Researcher: The target is Mth938 domain-containing protein: MASPKIKAVSWGRMEIPDVGDGKDFKLWPGGGREWDWSETGTQHRPGIQIADVEELVVNGATAIVLSRGFQNKLRVEPAVLEYLADKNVSIYIAETREAVTIYSKLAETTPVGGLFHSTC

The starting nanobody, numbered sequentially along its chain, is: QGQLVESGGGLVQPGGSLRLSCADAGSTFSRFPVGWYRQAPGKERELVARILIPDMIFYADFVKGRFTISRDNAKSTLYLQMNSLKPEDTAMYYCAKSYSAGGDDEYAYWGQGTRVTVSA

Co-folded model of the target and the binder:
Amino acid sequence: MASPKIKAVSWGRMEIPDVGDGKDFKLWPGGGREWDWSETGTQHRPGIQIADVEELVVNGATAIVLSRGFQNKLRVEPAVLEYLADKNVSIYIAETREAVTIYSKLAETTPVGGLFHSTC
Amino acid sequence: QGQLVESGGGLVQPGGSLRLSCADAGSTFSRFPVGWYRQAPGKERELVARILIPDMIFYADFVKGRFTISRDNAKSTLYLQMNSLKPEDTAMYYCAKSYSAGGDDEYAYWGQGTRVTVSA
């Protein structure tokens, strides 16, 4: 199952032809959806939670890219790192432009998933 | 009791070579961005080289082709081949595994370091 391609990213907008257009996304091998932070109560601090990444793992991601936003304001809780490491999932944390680049490169050869945040 | 152990440092004359090694006894480097950093007395720690994903390697400008980073995933070991050493390369050299691809050391795990001294 191929990971969705990201066509474009800019402040407040991502274009993902196989999934849709919007501000924040979860992507996984073969699919994706808009990422609604209210589902888990995620905030910039303390950041991305285990509940935010579980769907990516269940859907077969062996590498996960976690974007921090264009201004690096979104954090990642330490528990997420432990959880993904226990699942043998490679982890990449980056500013959103760099995160898109890493995700796109990994998608060529790897079942990659990602959480993408296109504002701060 | 860090899980990263550097070795291969020592005293060498200008123009000489050293090969630094970093072993990760507790996990594989294949799942992480990895890199070498250095810190001279009284200075801030600075990036020397890192591997973000298999085909994505970065070197600091001062390296200028003199050093080569590589890893052996079967041995969970990171290497830095250092050639044409100069007195200004004198520093403590640290390996790190880091979830962050952005060049900051947030989300990094460090070894204890190995000393490199370049002098007559």

Modeller: All structures and outcomes here are computed predictions about the binding interface, not measurements.

Researcher: The first step is Arg31Ile/Tyr107Arg. In the binder's CDR1, Arg31 touches target Asn88 and Ser90 and hydrogen-bonds to the Asn88 backbone. In CDR3, Tyr107 rests on target Ile93 and hydrogen-bonds to the Val76 backbone. Does the pair favour binding or disfavour it?

Modeller: It strongly disfavours predicted binding. No reliable pose emerges, and neither swap can be blamed alone. The starting design stays.

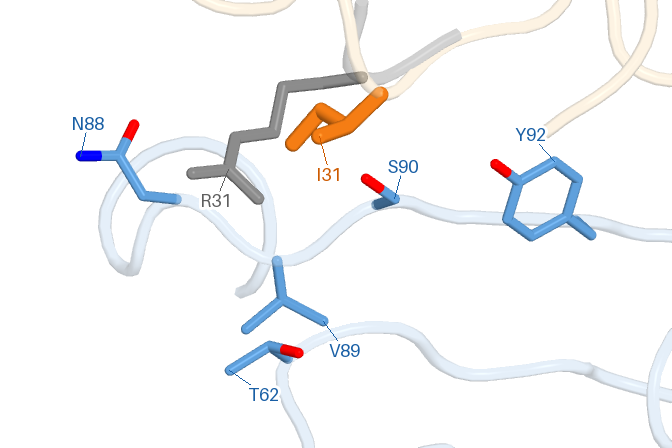
Arg31Ile overlaid on the earlier pose, with the old side chain gray, the new one orange, and target residues including Asn88 and Ser90 blue. Here and below, any dashes link polar atoms that lie close in one sampled model; some don't hold up in repeat predictions, and the text doesn't count them.

Researcher: Ala101 in CDR3 shares a backbone hydrogen bond with target Ile93. Would one anticipate weaker binding from Ala101Met?

Modeller: Yes, weaker binding is anticipated. The binder's placement becomes uncertain, perhaps because a longer side chain fits poorly where the backbones meet.

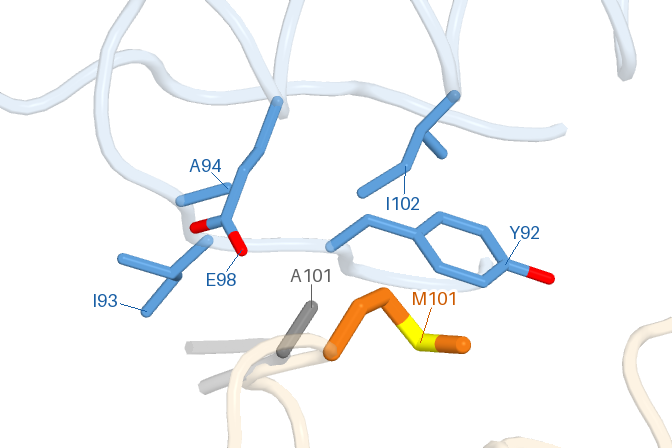
Ala101Met beside target Ile93, Ala94 and Glu98.

Researcher: Neighbouring Ser100 only grazes target Ile93. Gain, loss or no change from Ser100Asp?

Modeller: A predicted gain, and it is carried forward. Asp100 forms a salt bridge with target Arg68, and the pose shifts. Binder Asp104 and Tyr107 also reach Arg68, and Phe32 meets target Tyr92, while Arg31 loses its contacts. Placing negative charge near that arginine probably helps.

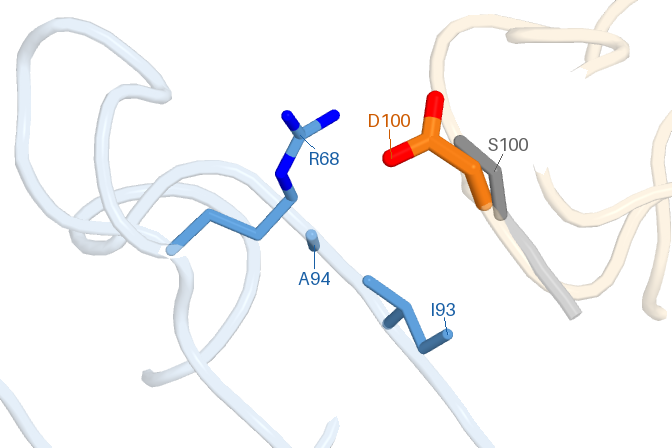
Ser100Asp with target Arg68, Ile93 and Ala94.

Researcher: Binder Tyr107 now lies against target Arg68, Val76 and Ile93, keeping its hydrogen bond. What is expected from Tyr107Ile?

Modeller: Decline, and the predicted drop is steep. There is no dependable pose to inspect, but isoleucine lacks both the ring's reach and its hydroxyl, which may explain it.

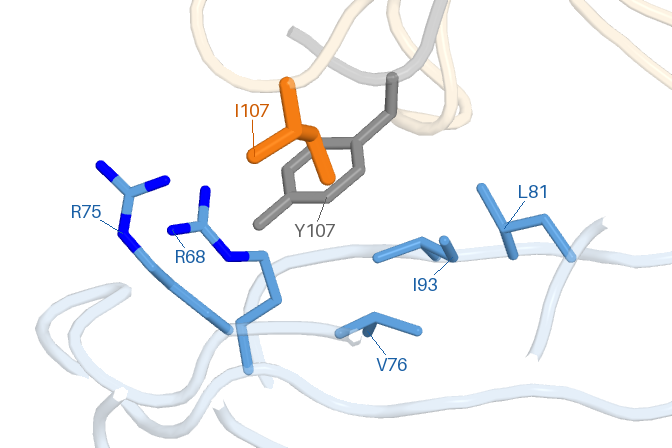
Tyr107Ile with target Arg68, Val76 and Ile93.

Researcher: In the best design so far, neither Pro33 in CDR1 nor Ile53 in CDR2 touches the target consistently. Assess whether Pro33Ile/Ile53Leu damages binding.

Modeller: It doesn't; predicted binding improves greatly, and both swaps are kept. Both new side chains meet target Tyr92, and Leu53 also reaches Lys105 and Leu106. The pose shifts again: Arg31 regains target Asn88 and Asp55 meets target Lys105, while Phe32 leaves Tyr92 and both Asp100 and Tyr107 leave Arg68. Hydrophobic packing around Tyr92 is the likely benefit, though each swap's share is unknown.

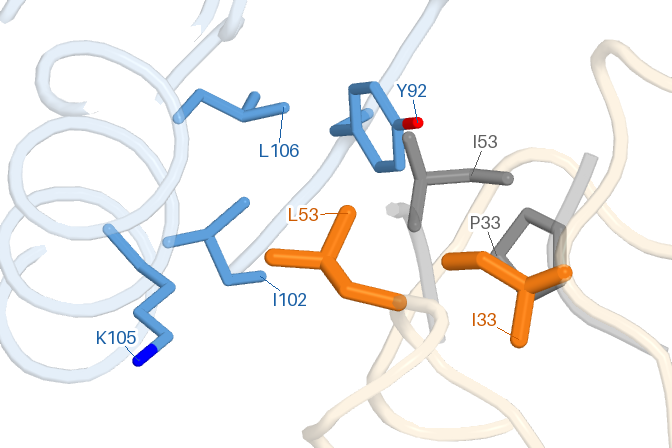
Pro33Ile/Ile53Leu near target Tyr92, Lys105 and Leu106, with the old binder overlaid on the new pose.

Researcher: Binder Glu106 forms a salt bridge with target Arg75, while Tyr107 engages target Val76, Leu81 and Ile93. Does Glu106Gln/Tyr107Ile favour binding or disfavour it?

Modeller: Disfavours it, in the prediction. Gln106 merely brushes target Val76, and Ile107 keeps only Leu81. Losing the salt bridge and hydrogen bond probably outweighs the contacts gained elsewhere.

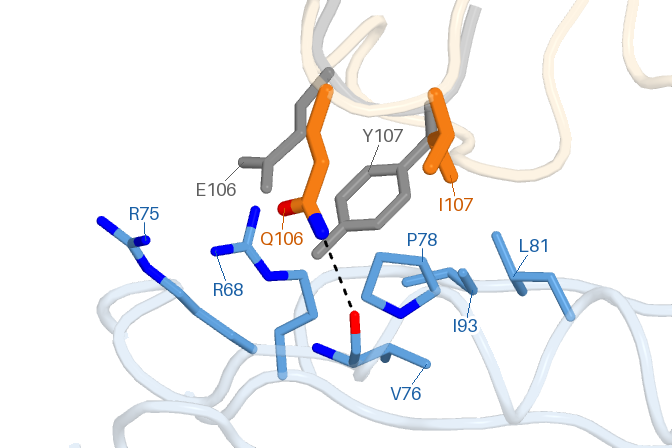
Glu106Gln/Tyr107Ile with target Arg75, Val76 and Leu81.

Researcher: Binder Ala101 now touches target Glu98 besides bonding to Ile93. Would one expect Ala101His to bind less well than the best design so far?

Modeller: Yes, much weaker binding is expected. As with methionine, no trustworthy pose appears, suggesting that bulk is unwelcome here.

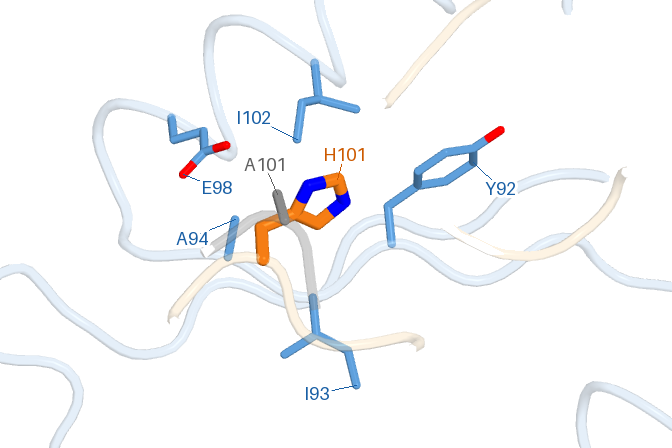
Ala101His with target Ile93, Glu98 and Ile102.

Researcher: Binder Arg31 touches target Ser90 and bonds to the Asn88 backbone, and Asp104 in CDR3 pairs with target Arg68. Gain, loss or no change from Arg31His/Asp104Trp?

Modeller: A predicted loss. His31 still hydrogen-bonds to Asn88, but Trp104 finds no stable partner. Removing that charge may be the cost, although binder Asp100 picks up Arg68 and the swaps cannot be separated.

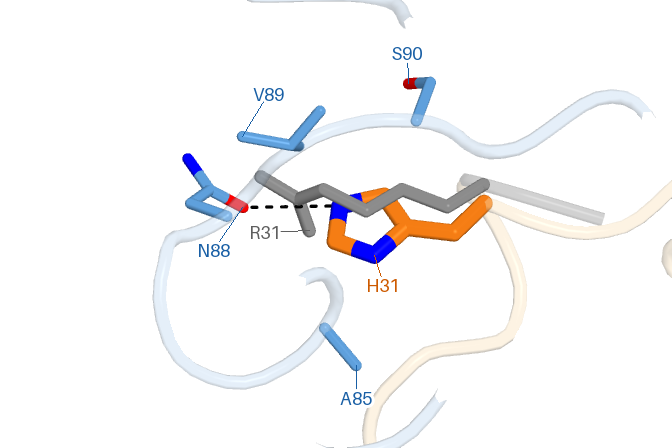
Arg31His with target Asn88 and Ser90.

Researcher: Arg31Pro/Tyr99Phe changes the same arginine along with CDR3's Tyr99, which lies against target Leu81, Ile91 and Ile93 and bonds to the Ile93 backbone. The consequence?

Modeller: Decline, as modelled. Phe99 preserves the tyrosine's contacts, whereas Pro31 loses Asn88 and only skims target Ser90 and Ile91. That points to proline without proving it responsible.

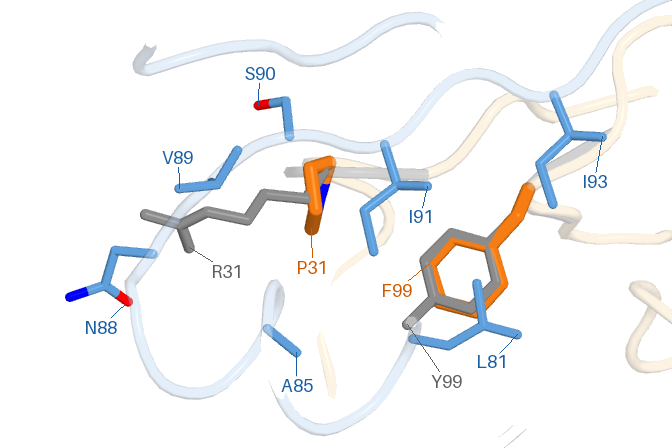
Arg31Pro/Tyr99Phe with target Leu81, Asn88, Ile91 and Ile93.

Researcher: Binder Asp100 currently rests against target Ile93. Assess whether Asp100Leu damages binding.

Modeller: It does; predicted binding suffers badly. Leucine keeps the Ile93 contact, while binder Asp55 leaves target Lys105 and Glu106 gains target Arg68. The contacts explain little, but a nonpolar group may sit poorly near that arginine.

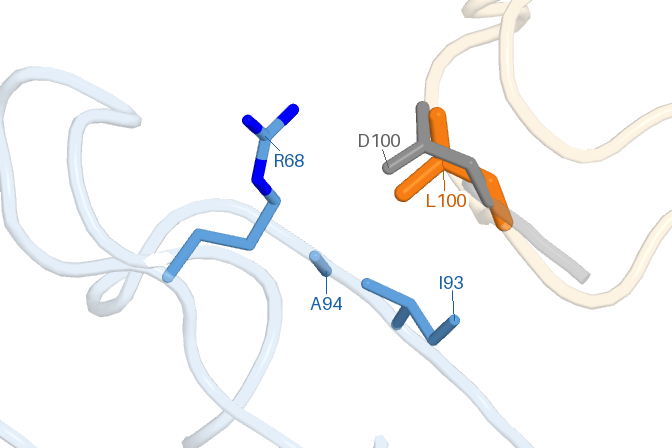
Asp100Leu with target Arg68 and Ile93.

Researcher: Does Asp100Glu, at that same spot beside target Ile93, favour binding or disfavour it?

Modeller: It disfavours computed binding, even though glutamate keeps Ile93 and forms a salt bridge with target Arg68. Charge alone seems insufficient; the shorter, less flexible aspartate may fit better.

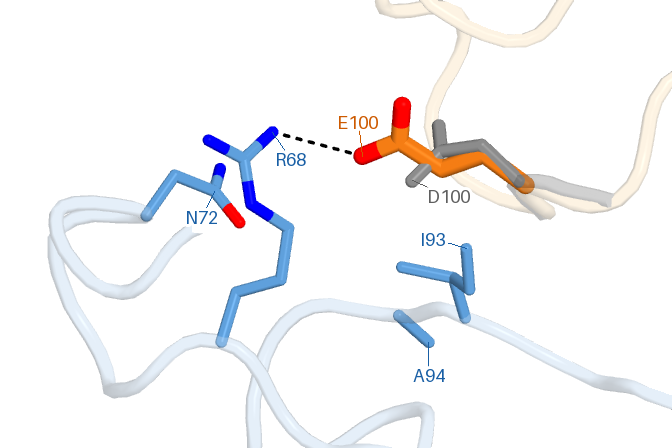
Asp100Glu with target Arg68, Asn72 and Ile93.

Researcher: Leu52 in CDR2 touches target Ile102. Would one anticipate weaker binding from Leu52Ile?

Modeller: No, one would anticipate better binding, and this becomes the best design so far. Ile52 still touches Ile102, binder Leu53 joins it, and Met56 reaches target Thr101. Branching closer to the backbone may settle the loop against the target helix.

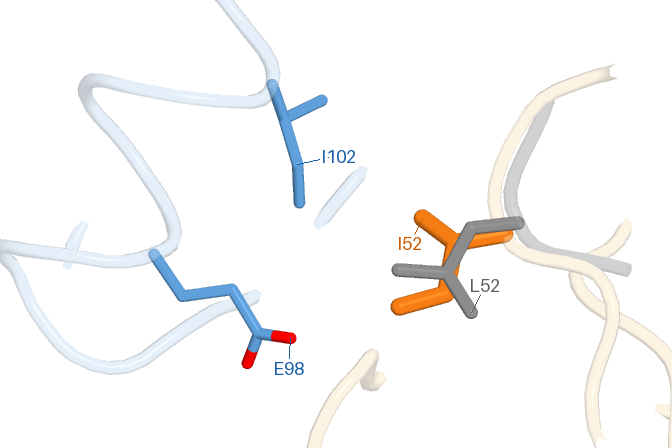
Leu52Ile with target Glu98 and Ile102.

Researcher: Binder Arg31 now contacts just target Asn88, bonding to its backbone. Gain, loss or no change from Arg31Lys?

Modeller: No appreciable change is predicted, so arginine stays. Lysine keeps the bond and also touches target Ser90. One long, positive hydrogen-bond donor apparently substitutes for the other.

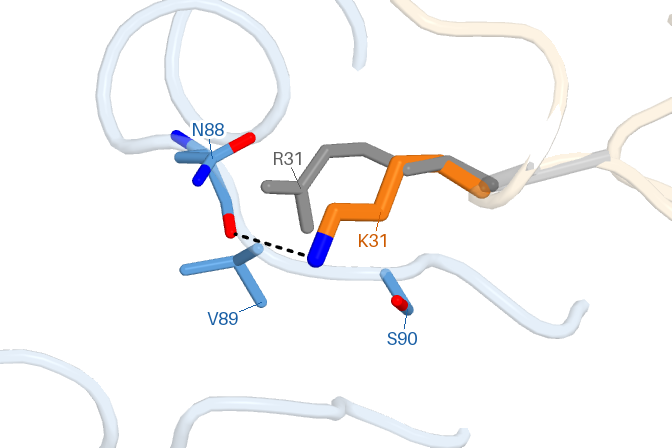
Arg31Lys with target Asn88, Val89 and Ser90.

Researcher: Binder Ala101 retains its backbone bond to target Ile93. Describe the consequence of Ala101Tyr.

Modeller: Decline, predicted to be severe. The bond survives and the ring touches target Ala94, Glu98 and Ile102, but binder Leu53 loses Ile102. Together with methionine and histidine, this suggests crowding that extra contacts cannot repay.

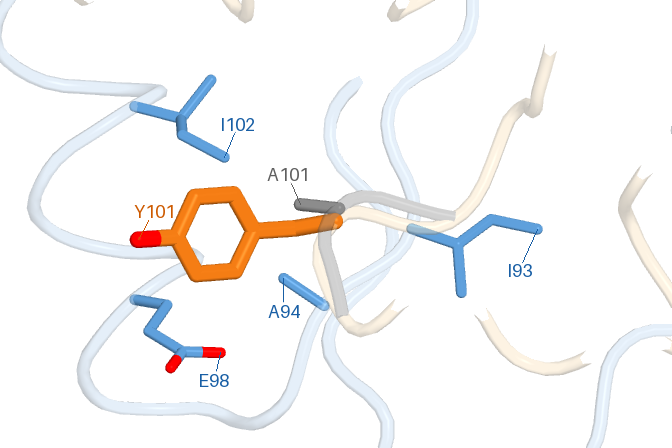
Ala101Tyr with target Ala94, Glu98 and Ile102.

Researcher: Binder Arg31 and Tyr107 bond to the target backbone at Asn88 and Val76 respectively, with the ring against Leu81 and Ile93. Assess whether Arg31Tyr/Tyr107Arg damages binding.

Modeller: It does; modelled binding suffers. Both replacements make only glancing contacts and both hydrogen bonds disappear, so either swap could contribute.

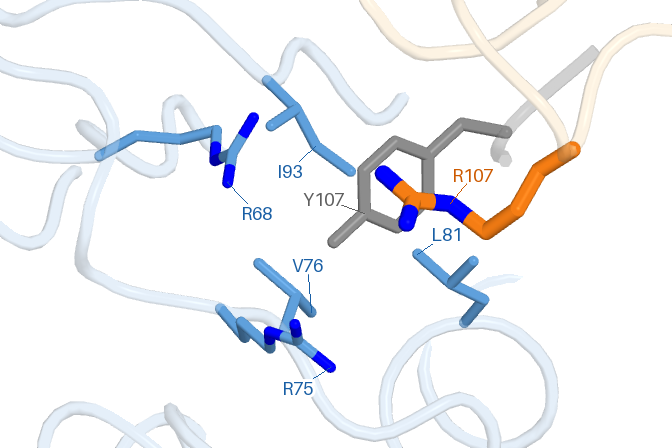
Tyr107Arg with target Val76, Leu81 and Ile93.

Researcher: Asp55 in CDR2 has a salt bridge with target Lys105, and Gly102 in CDR3 scarcely reaches target Glu98. Does Asp55Glu/Gly102Tyr favour binding or disfavour it?

Modeller: Disfavours it, by prediction. Glu55 holds no lasting contact, and Tyr102 still only grazes Glu98. The missing salt bridge is a plausible cause, though replacing glycine could also strain CDR3.

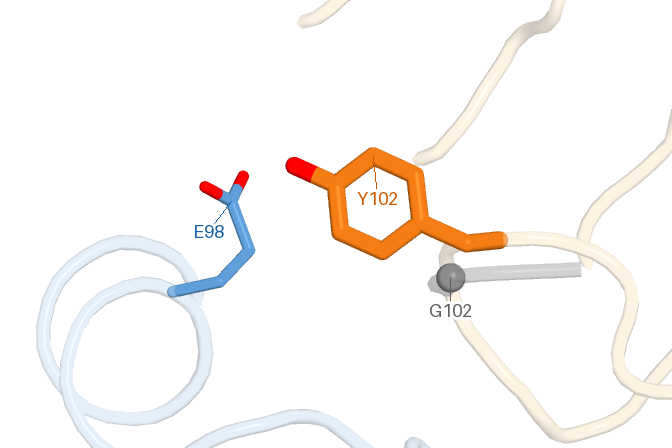
Gly102Tyr with target Glu98.

Researcher: Phe29 in CDR1 has no consistent target contact. Would one anticipate weaker binding from Phe29Leu?

Modeller: No, comparable binding is anticipated, and phenylalanine stays. A few contacts change elsewhere, but leucine also remains off the interface, probably why it matters little.

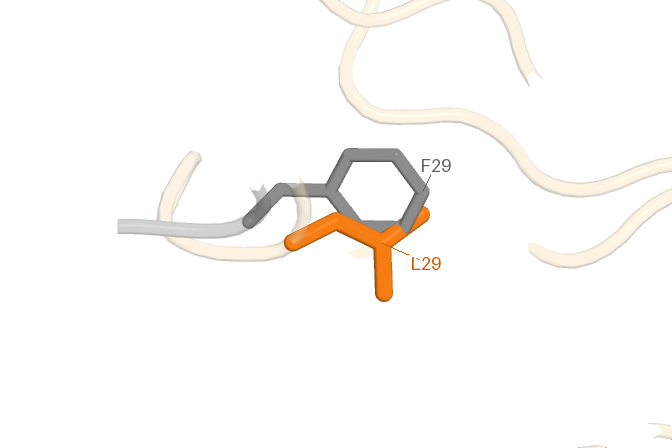
Phe29Leu, with no target residue near enough to draw.

Researcher: Binder Leu53 nestles among target Tyr92, Ile102, Lys105 and Leu106. Gain, loss or no change from Leu53Phe?

Modeller: A computed loss. Phe53 gives up Tyr92, which binder Ile52 now touches, and target Lys105 loses its salt bridge to Asp55 and its contact with Met56. The ring may be too large to fit without disturbing its neighbours.

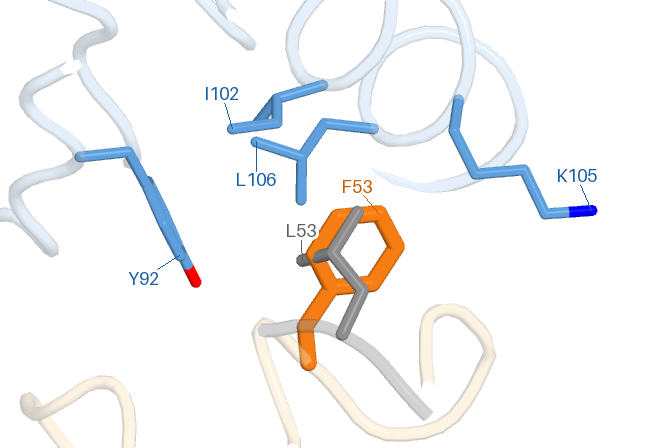
Leu53Phe with target Tyr92, Ile102, Lys105 and Leu106.

Researcher: Binder Tyr107 still bonds to target Val76 and leans on Leu81 and Ile93. A verdict on the Tyr107Met step?

Modeller: Decline, in predicted binding. Methionine only brushes target Arg68 and Ile93, and binder Glu106 loses its salt bridge to target Arg75. A flexible hydrophobic chain apparently cannot replace the ring and hydroxyl.

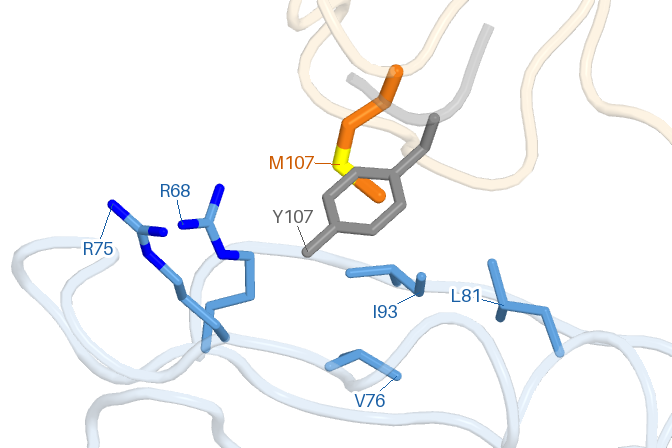
Tyr107Met with target Arg68, Arg75, Val76 and Ile93.

Researcher: Which design is best overall?

Modeller: The one carrying Pro33Ile/Leu52Ile/Ile53Leu/Ser100Asp, which has a confidently modelled interface and is predicted to bind far better than the start: QGQLVESGGGLVQPGGSLRLSCADAGSTFSRFIVGWYRQAPGKERELVARIILPDMIFYADFVKGRFTISRDNAKSTLYLQMNSLKPEDTAMYYCAKSYDAGGDDEYAYWGQGTRVTVSA

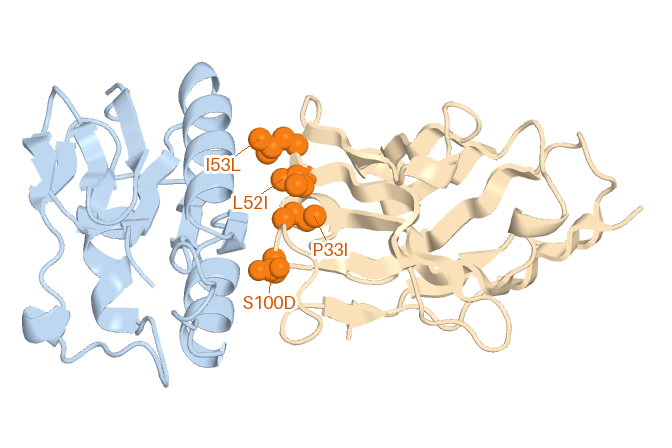
The whole final complex, with the target pale blue, the binder pale orange and the changed side chains as orange spheres.

Researcher: What does this target want from a binder?

Modeller: The predictions favour branched aliphatic side chains at binder positions 33, 52 and 53, covering target Tyr92, Ile102 and Leu106 where strand meets helix. Alongside them, binder Met56 lies against the helix and Asp55 pairs with target Lys105.

In CDR3, they favour backbone bonds from positions 99 and 101 to target Ile93, with an aromatic ring at 99 and a small alanine at 101. Binder Asp100 and Asp104 complement target Arg68, and Glu106 complements target Arg75. Tyrosine at 107 and arginine or lysine at 31 supply hydrogen bonds to the target backbone.

They argue against bulk at 101, phenylalanine at 53, leucine or glutamate at 100, and replacing Tyr107. An added contact seems worthwhile only when the side chain also fits.